Side-chain replacements in a nanobody against a rhomboid protease

The starting design was a nanobody (VHH) modelled against a rhomboid family intramembrane serine protease from Eubacteriales, with CDR3 making most of the contact.

Target sequence: MKTGYLWIAAWLVFYALGFRTDMQKLFANRGLHIIGKEYYRLFTGLLLHVNLFHLAVNAAGMYFVTGFLNGQTEGWKLTVFTILSGTLANLLFSAFYPESTSIGGSPVVFSLFGLLLAFQLLRPELPRFQTGTVYASWILGIAVLGNIPIFSKNLSTFVIHLMAFGCGFLFSAAGTWAGMF

Starting nanobody: EVQLQASGGGLVQAGGSLRLSCAASGRTSGNYFTAWFRQAPGKEREFVTAILGSDDGTSYTDSVKGRFTISRDNAKNTVYLEMNSLKPEDTAVYYCATDADAEHSSWRNEEDYDYWGQGTQVTVSS

Predicted starting complex, target first:
Amino acid sequence: MKTGYLWIAAWLVFYALGFRTDMQKLFANRGLHIIGKEYYRLFTGLLLHVNLFHLAVNAAGMYFVTGFLNGQTEGWKLTVFTILSGTLANLLFSAFYPESTSIGGSPVVFSLFGLLLAFQLLRPELPRFQTGTVYASWILGIAVLGNIPIFSKNLSTFVIHLMAFGCGFLFSAAGTWAGMF
Amino acid sequence: EVQLQASGGGLVQAGGSLRLSCAASGRTSGNYFTAWFRQAPGKEREFVTAILGSDDGTSYTDSVKGRFTISRDNAKNTVYLEMNSLKPEDTAVYYCATDADAEHSSWRNEEDYDYWGQGTQVTVSS
């Protein structure tokens, strides 16, 4: 839960700052051909949202996924995981689409979906994910609807969601194998 | 929502110049793309160039590099395409497009653009 609240609080702060400053110009992620030397954008792009609906959907995803994951690993490990996997997903996106722009917290949310799957497959002692519950409906709803072109608006959004999910799965699977989870 | 108005097309001799304009209305802010696409008779619509807001980020398809220049006037909320050294092969309907509310966008993918202007015809005679 702490990790989820930290991300949501950061999202709310950055969104509020956008009323006074052009936060997207300063902090949005960019493809590697146009990012220049501003590599901090690979991380800071995760903190921005285009509108309140975009923020609310990511906040709901974050709330329910970290709620389900609560107690399944140490909070500091989950925080480090979200920073590394989200930032790597943005790097992969920026390398794959070198002339692009990217904002939003969804890479963090989808990396946590990937971690959730890895934990379900590799750690049978952890709570089972139960479809039909409120939390499961939110997680599955966001994962499915966020990748349908009509709702996700474009192919690039699907690509970064897939990259983030993959990063999250692989990092957490490797971490489980290494005994860190 | 964003509405786009493309203008400035016309008939020009090979080697000549034209300037196209794409004026945007509605809410626009932050990190967005404006792009030009073109469709020649009997061909698929293709990417020409794009610009990121008022920043220096630009991209050009290879066939127009060095001849076309994209620019933006943020005060007028308008993107310009300066076309120099025009060739008959540049004859097409030119469309401007934007992804003003897009979360993740690749500049060259026409599917990533949500808002499209009416086309403006450019005809280059030999």

Numbering is sequential along each chain, not an antibody scheme, and residues belong to the nanobody unless marked as the target's. All structures were generated by a model and all binding effects predicted from them, with nothing measured.

CDR3 ran alongside a short target strand, with E103, S105 and W107 pairing backbone to backbone with target I103, T101 and E99. H104 lay against target F93, S156, T157 and I160. R108 formed a salt bridge with target E99, and D55 in CDR2 formed another with target R30. Each mutant was made from, and compared with, the best design so far, called the reference.

The first mutant was S105T/S106D. S105 paired with the backbone of target T101, while S106 rested on target Y97 and made a backbone hydrogen bond to target S156. It scored about level with the reference and was set aside. T105 kept the pairing, which needs no particular side chain, and D106 stayed on target Y97 but lost its bond.

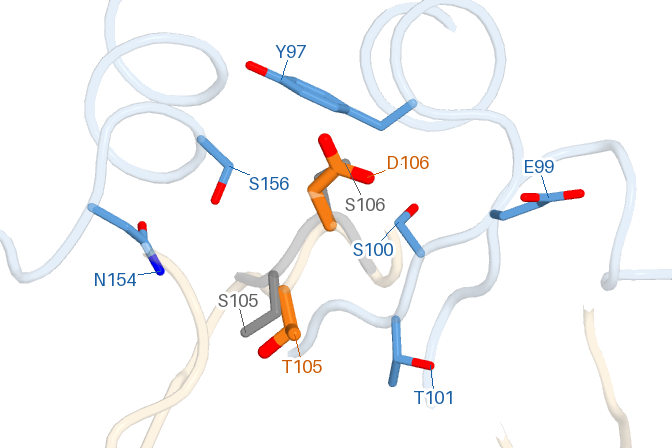
S105T/S106D near target Y97, T101 and S156, with old side chains gray, new ones orange and target residues blue. The close-ups each come from a single predicted structure, whose polar contacts are dashed; the discussion ignores those that don't recur across predictions.

S59K/S105I/D114N replaced a serine hydrogen-bonded to target E99, the same strand-pairing serine, and an aspartate grazing target K153. The prediction hardly moved, and the reference stayed. K59 formed a salt bridge with target E99 and I105 preserved the pairing. The new charge pair may have added little because R108 already engaged that glutamate.

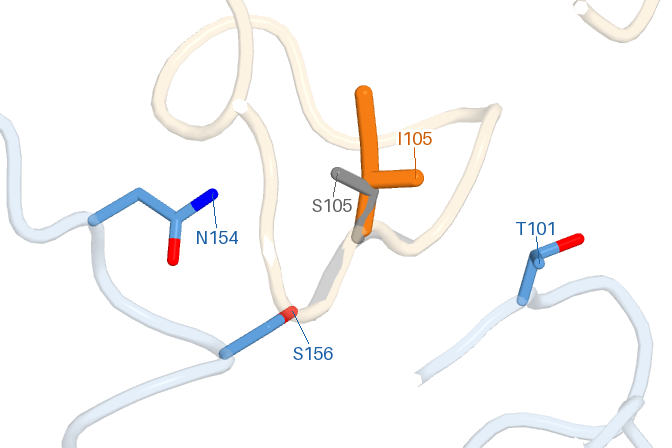
S105I beside target T101, N154 and S156.

In L52Y/S54G, the old CDR2 residues only brushed target R30 and K25, respectively. The mutant came out neither ahead nor behind and was dropped. Y52 reached target T101 while F33 lost its hold there, so one aromatic contact may simply have displaced another.

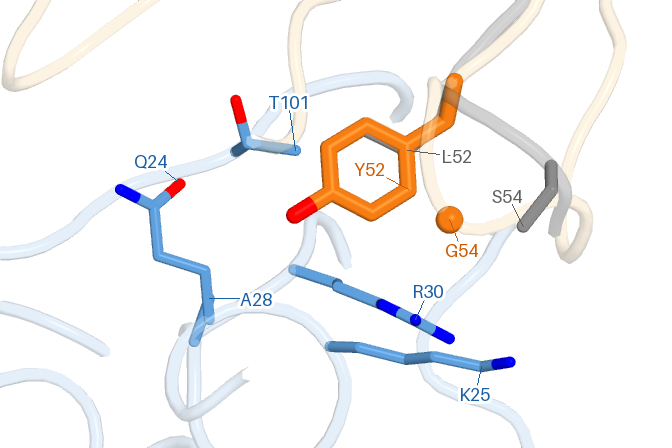
L52Y/S54G with target K25, R30 and T101.

Next came N109Y/D112H. N109 skimmed target Y97 and S156, and D112 lay on target N154 while hydrogen-bonding to target S156. The score was essentially unchanged, as was the reference. Y109 packed against target Y97 and H112 bonded to target N154, but both D112's and S106's bonds to target S156 disappeared, suggesting an even trade.

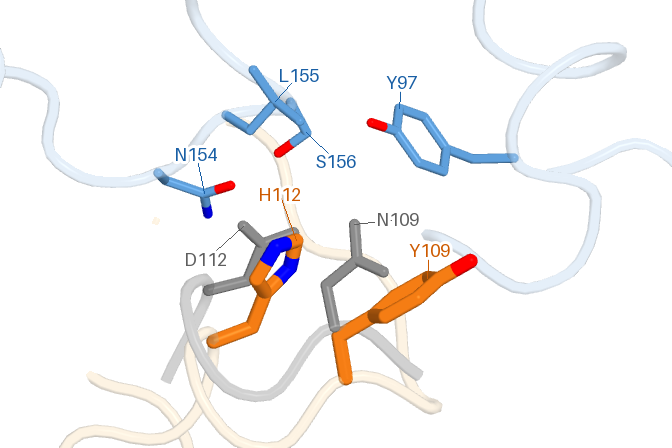
N109Y/D112H with target Y97, N154 and S156.

N31Q/S105V changed a CDR1 residue that lay against target Q24 with a backbone hydrogen bond, along with the serine opposite target T101. This mutant scored above the reference and took its place. Q31 extended its contact to target T101, V105 kept the pairing, and E103 settled onto target V50. Valine suits an extended backbone, but similarly branched threonine and isoleucine had brought no gain in their mutants, so the credit remained unassigned.

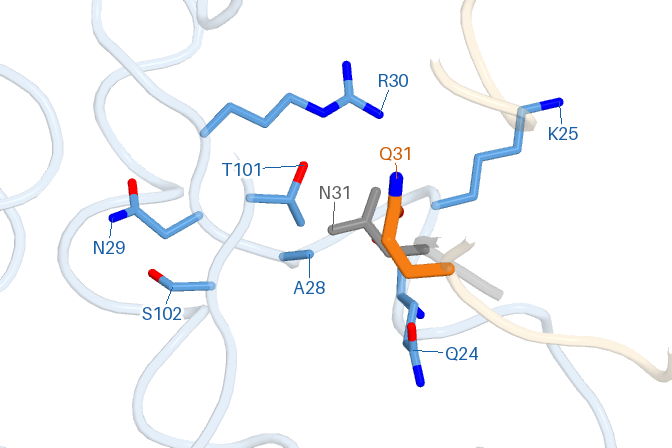
N31Q near target Q24, K25 and T101.

S106T/E111Q altered the serine at target Y97 and S156 and a glutamate on the fringe of target K153 and N154. By the model it was less likely to bind, and it was discarded. T106 lost the backbone bond to target S156, and Q31 lost its bond to target Q24. The former had also vanished harmlessly with S106D, so removing a negative charge near a target lysine may have mattered too.

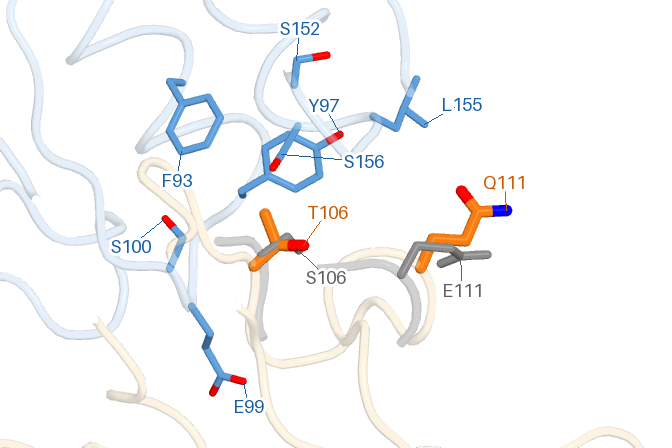
S106T/E111Q with target Y97, S152 and S156.

G53W/S54V involved a glycine with no consistent target contact and a serine that now lay on target K25 and hydrogen-bonded to target R30. The pair was computed to be favorable and became the reference. V54 retained only the contact with target K25, whose long aliphatic stem can accommodate a nonpolar neighbor. W53 found no lasting partner, though W107 gained target T101, so any benefit may have been indirect.

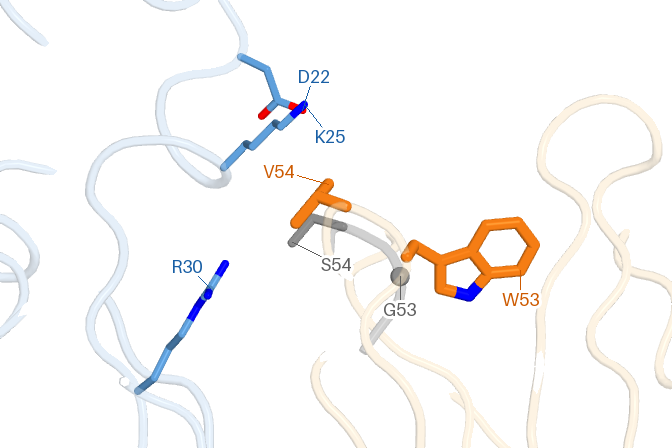
G53W/S54V near target D22, K25 and R30.

In CDR1, G30S/F33Y replaced a glycine without a stable contact and a phenylalanine now just reaching target T101. The mutant came out behind in the prediction and was not kept. S30 hydrogen-bonded to target D22, Y33 remained marginal, and L52 slipped off target R30. These small shifts did not clearly explain the decline.

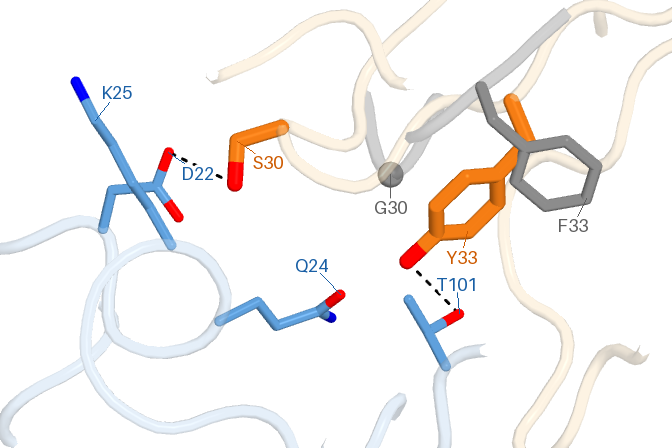
G30S/F33Y with target D22, Q24 and T101, the old binder laid onto the new pose.

D101G/V105N changed an aspartate now loosely adjoining target V50 and K153, and the valine paired with target T101. It was inferior by the score, leaving the reference intact. N105 still made the backbone bond, and G101 merely brushed target V50. Both glycine and asparagine favor strands less than valine does, so the loop may have become less well ordered.

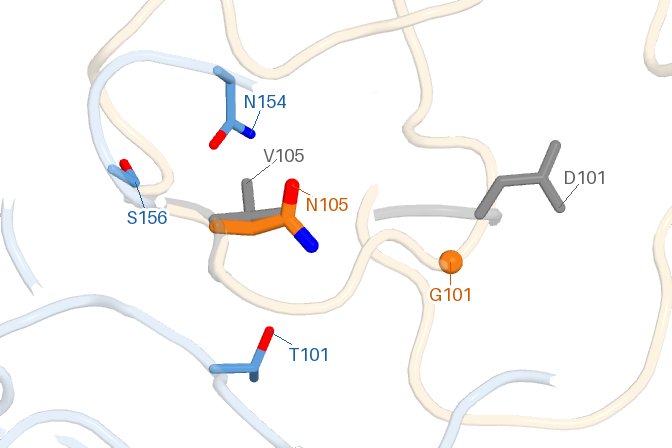
V105N/D101G with target T101, N154 and S156.

D101Y/S106W put aromatic rings in place of that aspartate and the serine at target Y97 and S156. This mutant scored below the reference and was dropped. Y101 hardly met target V50, while W106 stayed on target Y97 without the backbone bond. The extra bulk found no new partners. Both replacements of D101 accompanied declines, hinting that its charge was useful near target K153.

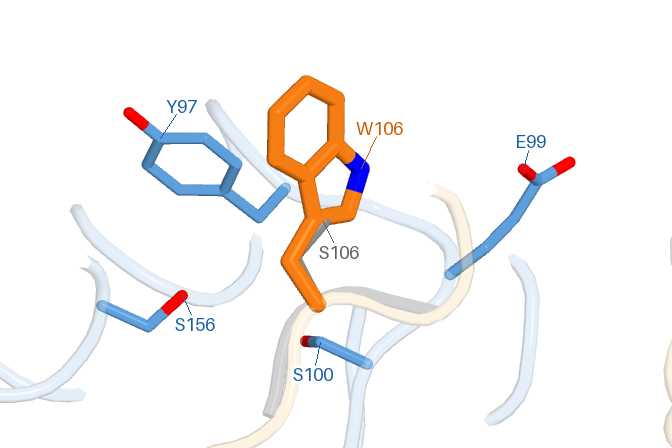
S106W beside target Y97, E99 and S156.

W107R/N109D replaced the tryptophan covering target I34, E99, S100 and T101, plus the asparagine at the edge of target Y97 and S156. The mutant fell far behind in the prediction and was rejected. R107 made a salt bridge with target E99 but gave up the other packing and the backbone pairing, while D109 stayed peripheral. A charge pair apparently could not substitute for the broad indole surface.

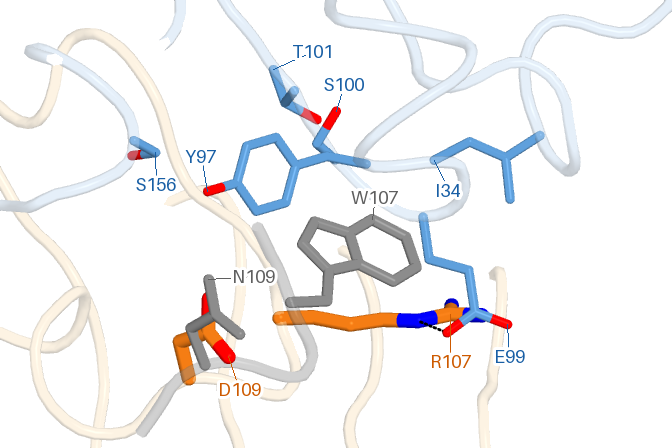
W107R/N109D with target I34, Y97, E99 and T101.

S59R/A102K changed a serine now resting on target E99 and an alanine lightly touching target V50 and N154. The model made it much less likely to bind, and the reference stood. R59 left target E99, K102 gained nothing, and H104 lost its backbone bond to target N154. Since lysine had been tolerated at 59, positive charge there seemed an insufficient explanation; a long side chain at 102 may have disturbed CDR3.

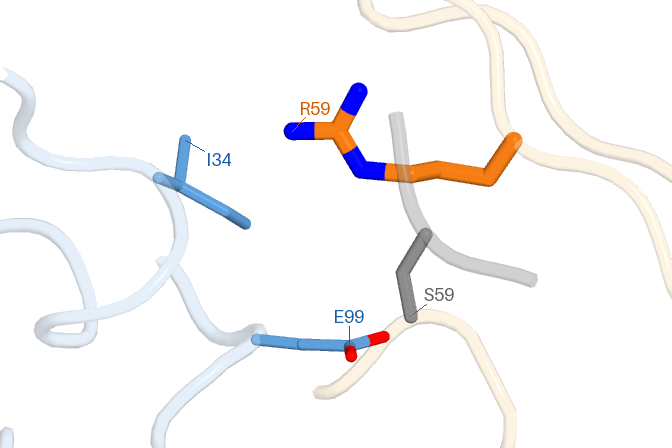
S59R near target I34 and E99.

D55T/R108N replaced the salt-bridge partners of target R30 and E99, respectively. It was computed to be strongly unfavorable and was discarded. T55 lay against target K25, and N108 had no persistent contact. Losing both charge pairs was the likely cause, although their separate contributions could not be resolved.

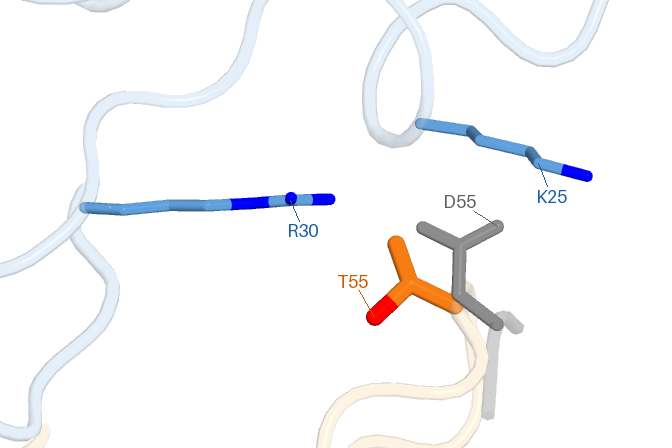
D55T with target K25 and R30, the old binder laid onto the new pose.

D99S/E103R changed an aspartate grazing target N154 and the glutamate that lay on target H54 and paired with target I103. It scored much like the reference, which was retained. S99 made no regular contact, while R103 kept the pairing and packed on target V50 and H54. Tolerance of this charge reversal suggested that backbone and side-chain length mattered more than charge.

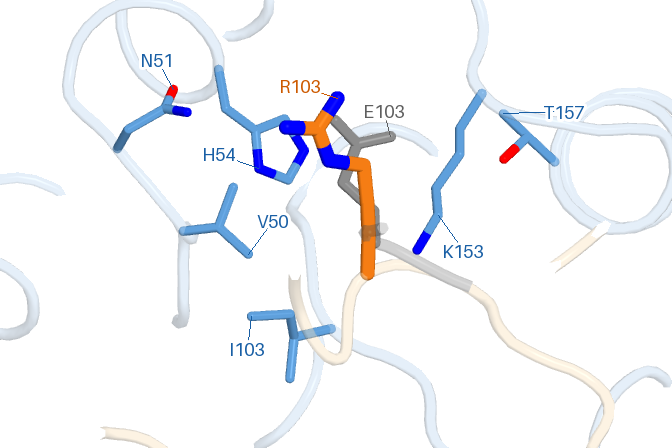
E103R among target V50, H54 and I103.

Q31I/D99N altered a glutamine that had by now lost steady contact and the same aspartate near target N154. The mutant was superior by the score and became the reference. Neither new residue held the target, but D101 packed on target V50 and D112 bonded to the backbone of target S156. An effect on loop shape was plausible, though the contacts did not establish it.

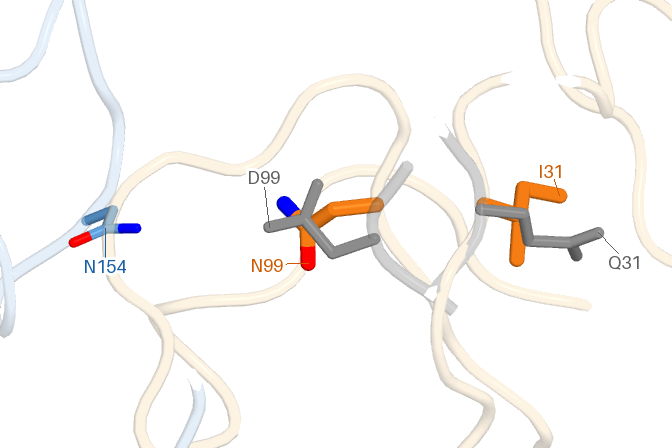
Q31I/D99N with target N154.

Y32L/W107R replaced a tyrosine resting on target Q24 and the tryptophan spanning target I34 and E99 to T101. It scored far below the reference and was rejected. L32 kept only glancing contacts, and R107 touched target E99 alone. This second large drop with W107R strengthened the inference that the tryptophan was an anchor.

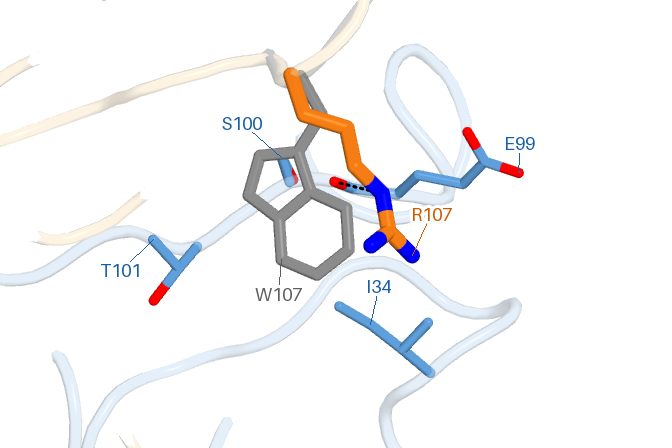
W107R with target I34, E99, S100 and T101.

Y32L/L52S combined that tyrosine replacement with a change to the leucine lying on target R30. The result was computed to be unfavorable, and the reference held. L32 scarcely reached target Q24, and S52 lost steady contact. Smaller side chains probably left this patch less well covered. The decline was milder than with Y32L/W107R, again implicating the tryptophan in that larger loss.

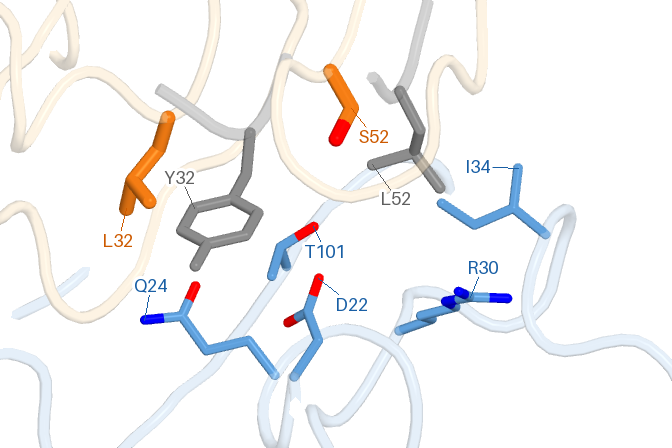
Y32L/L52S near target Q24, R30 and I34.

G30S/F33Y/H104Y revisited the two lightly engaged CDR1 positions and changed the histidine that packed on target S156, T157 and I160 and hydrogen-bonded to target S102. It came out ahead in the prediction and was adopted. Y104 hydrogen-bonded to target N90 and packed against target N90, F93, S102, I103, P107, S156 and I160, keeping the backbone bond to target N154. Y33 lay on target T101, while S30 had no stable partner. Because G30S/F33Y alone had been unfavorable, albeit on an earlier reference, the larger ring filling this pocket probably drove the gain.

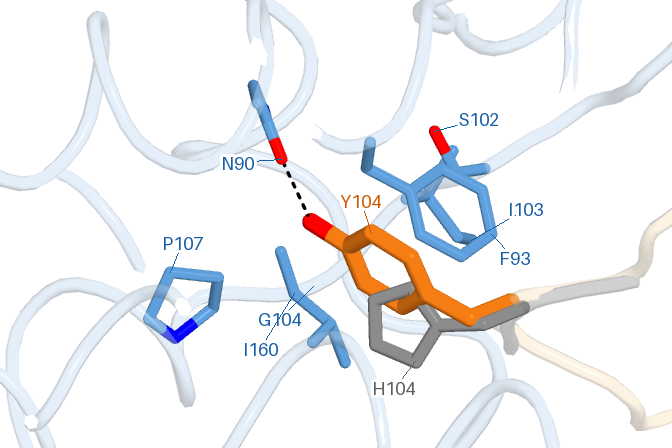
H104Y among target N90, F93, S102, I103, P107 and I160.

That mutant was the best overall, scoring far above the start with a confidently predicted interface. It carried G30S/N31I/F33Y/G53W/S54V/D99N/H104Y/S105V.

Final nanobody: EVQLQASGGGLVQAGGSLRLSCAASGRTSSIYYTAWFRQAPGKEREFVTAILWVDDGTSYTDSVKGRFTISRDNAKNTVYLEMNSLKPEDTAVYYCATNADAEYVSWRNEEDYDYWGQGTQVTVSS

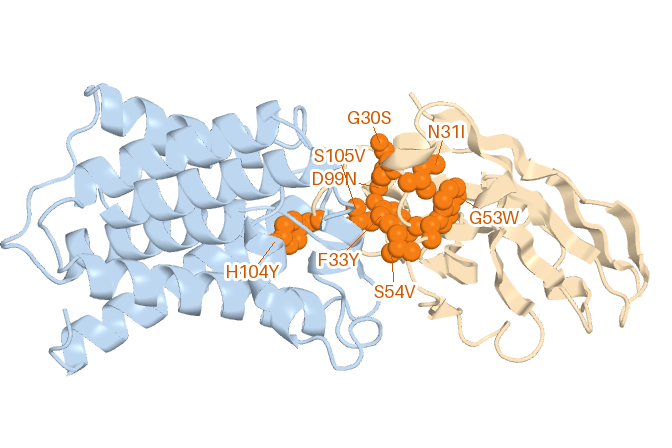
The final complex, with the target pale blue, the binder pale orange and side chains differing from the start as orange spheres.

The predictions favored a CDR3 paired with the target backbone from E99 to I103 and held by two aromatics: Y104, reaching target N90 in a largely nonpolar pocket, and W107, covering target I34, E99 and S100. Around these they favored valine at 105, serine at 106, and complementary charges, D55 for target R30 and R108 for target E99. Y32 on target D22 and Q24, L52 on target R30 and I34, and V54 on target K25 supplied supporting packing, while position 103 accepted a long side chain of either charge.

The clearest things to avoid, by the model, were arginine at 107, losing both salt bridges, and S59R/A102K. Shrinking 32 and 52 or replacing D101 also looked unpromising, though every replacement was tested in combination. Overall, the predictions favored filling the pocket and preserving the strand pairing over adding isolated polar bonds at the rim.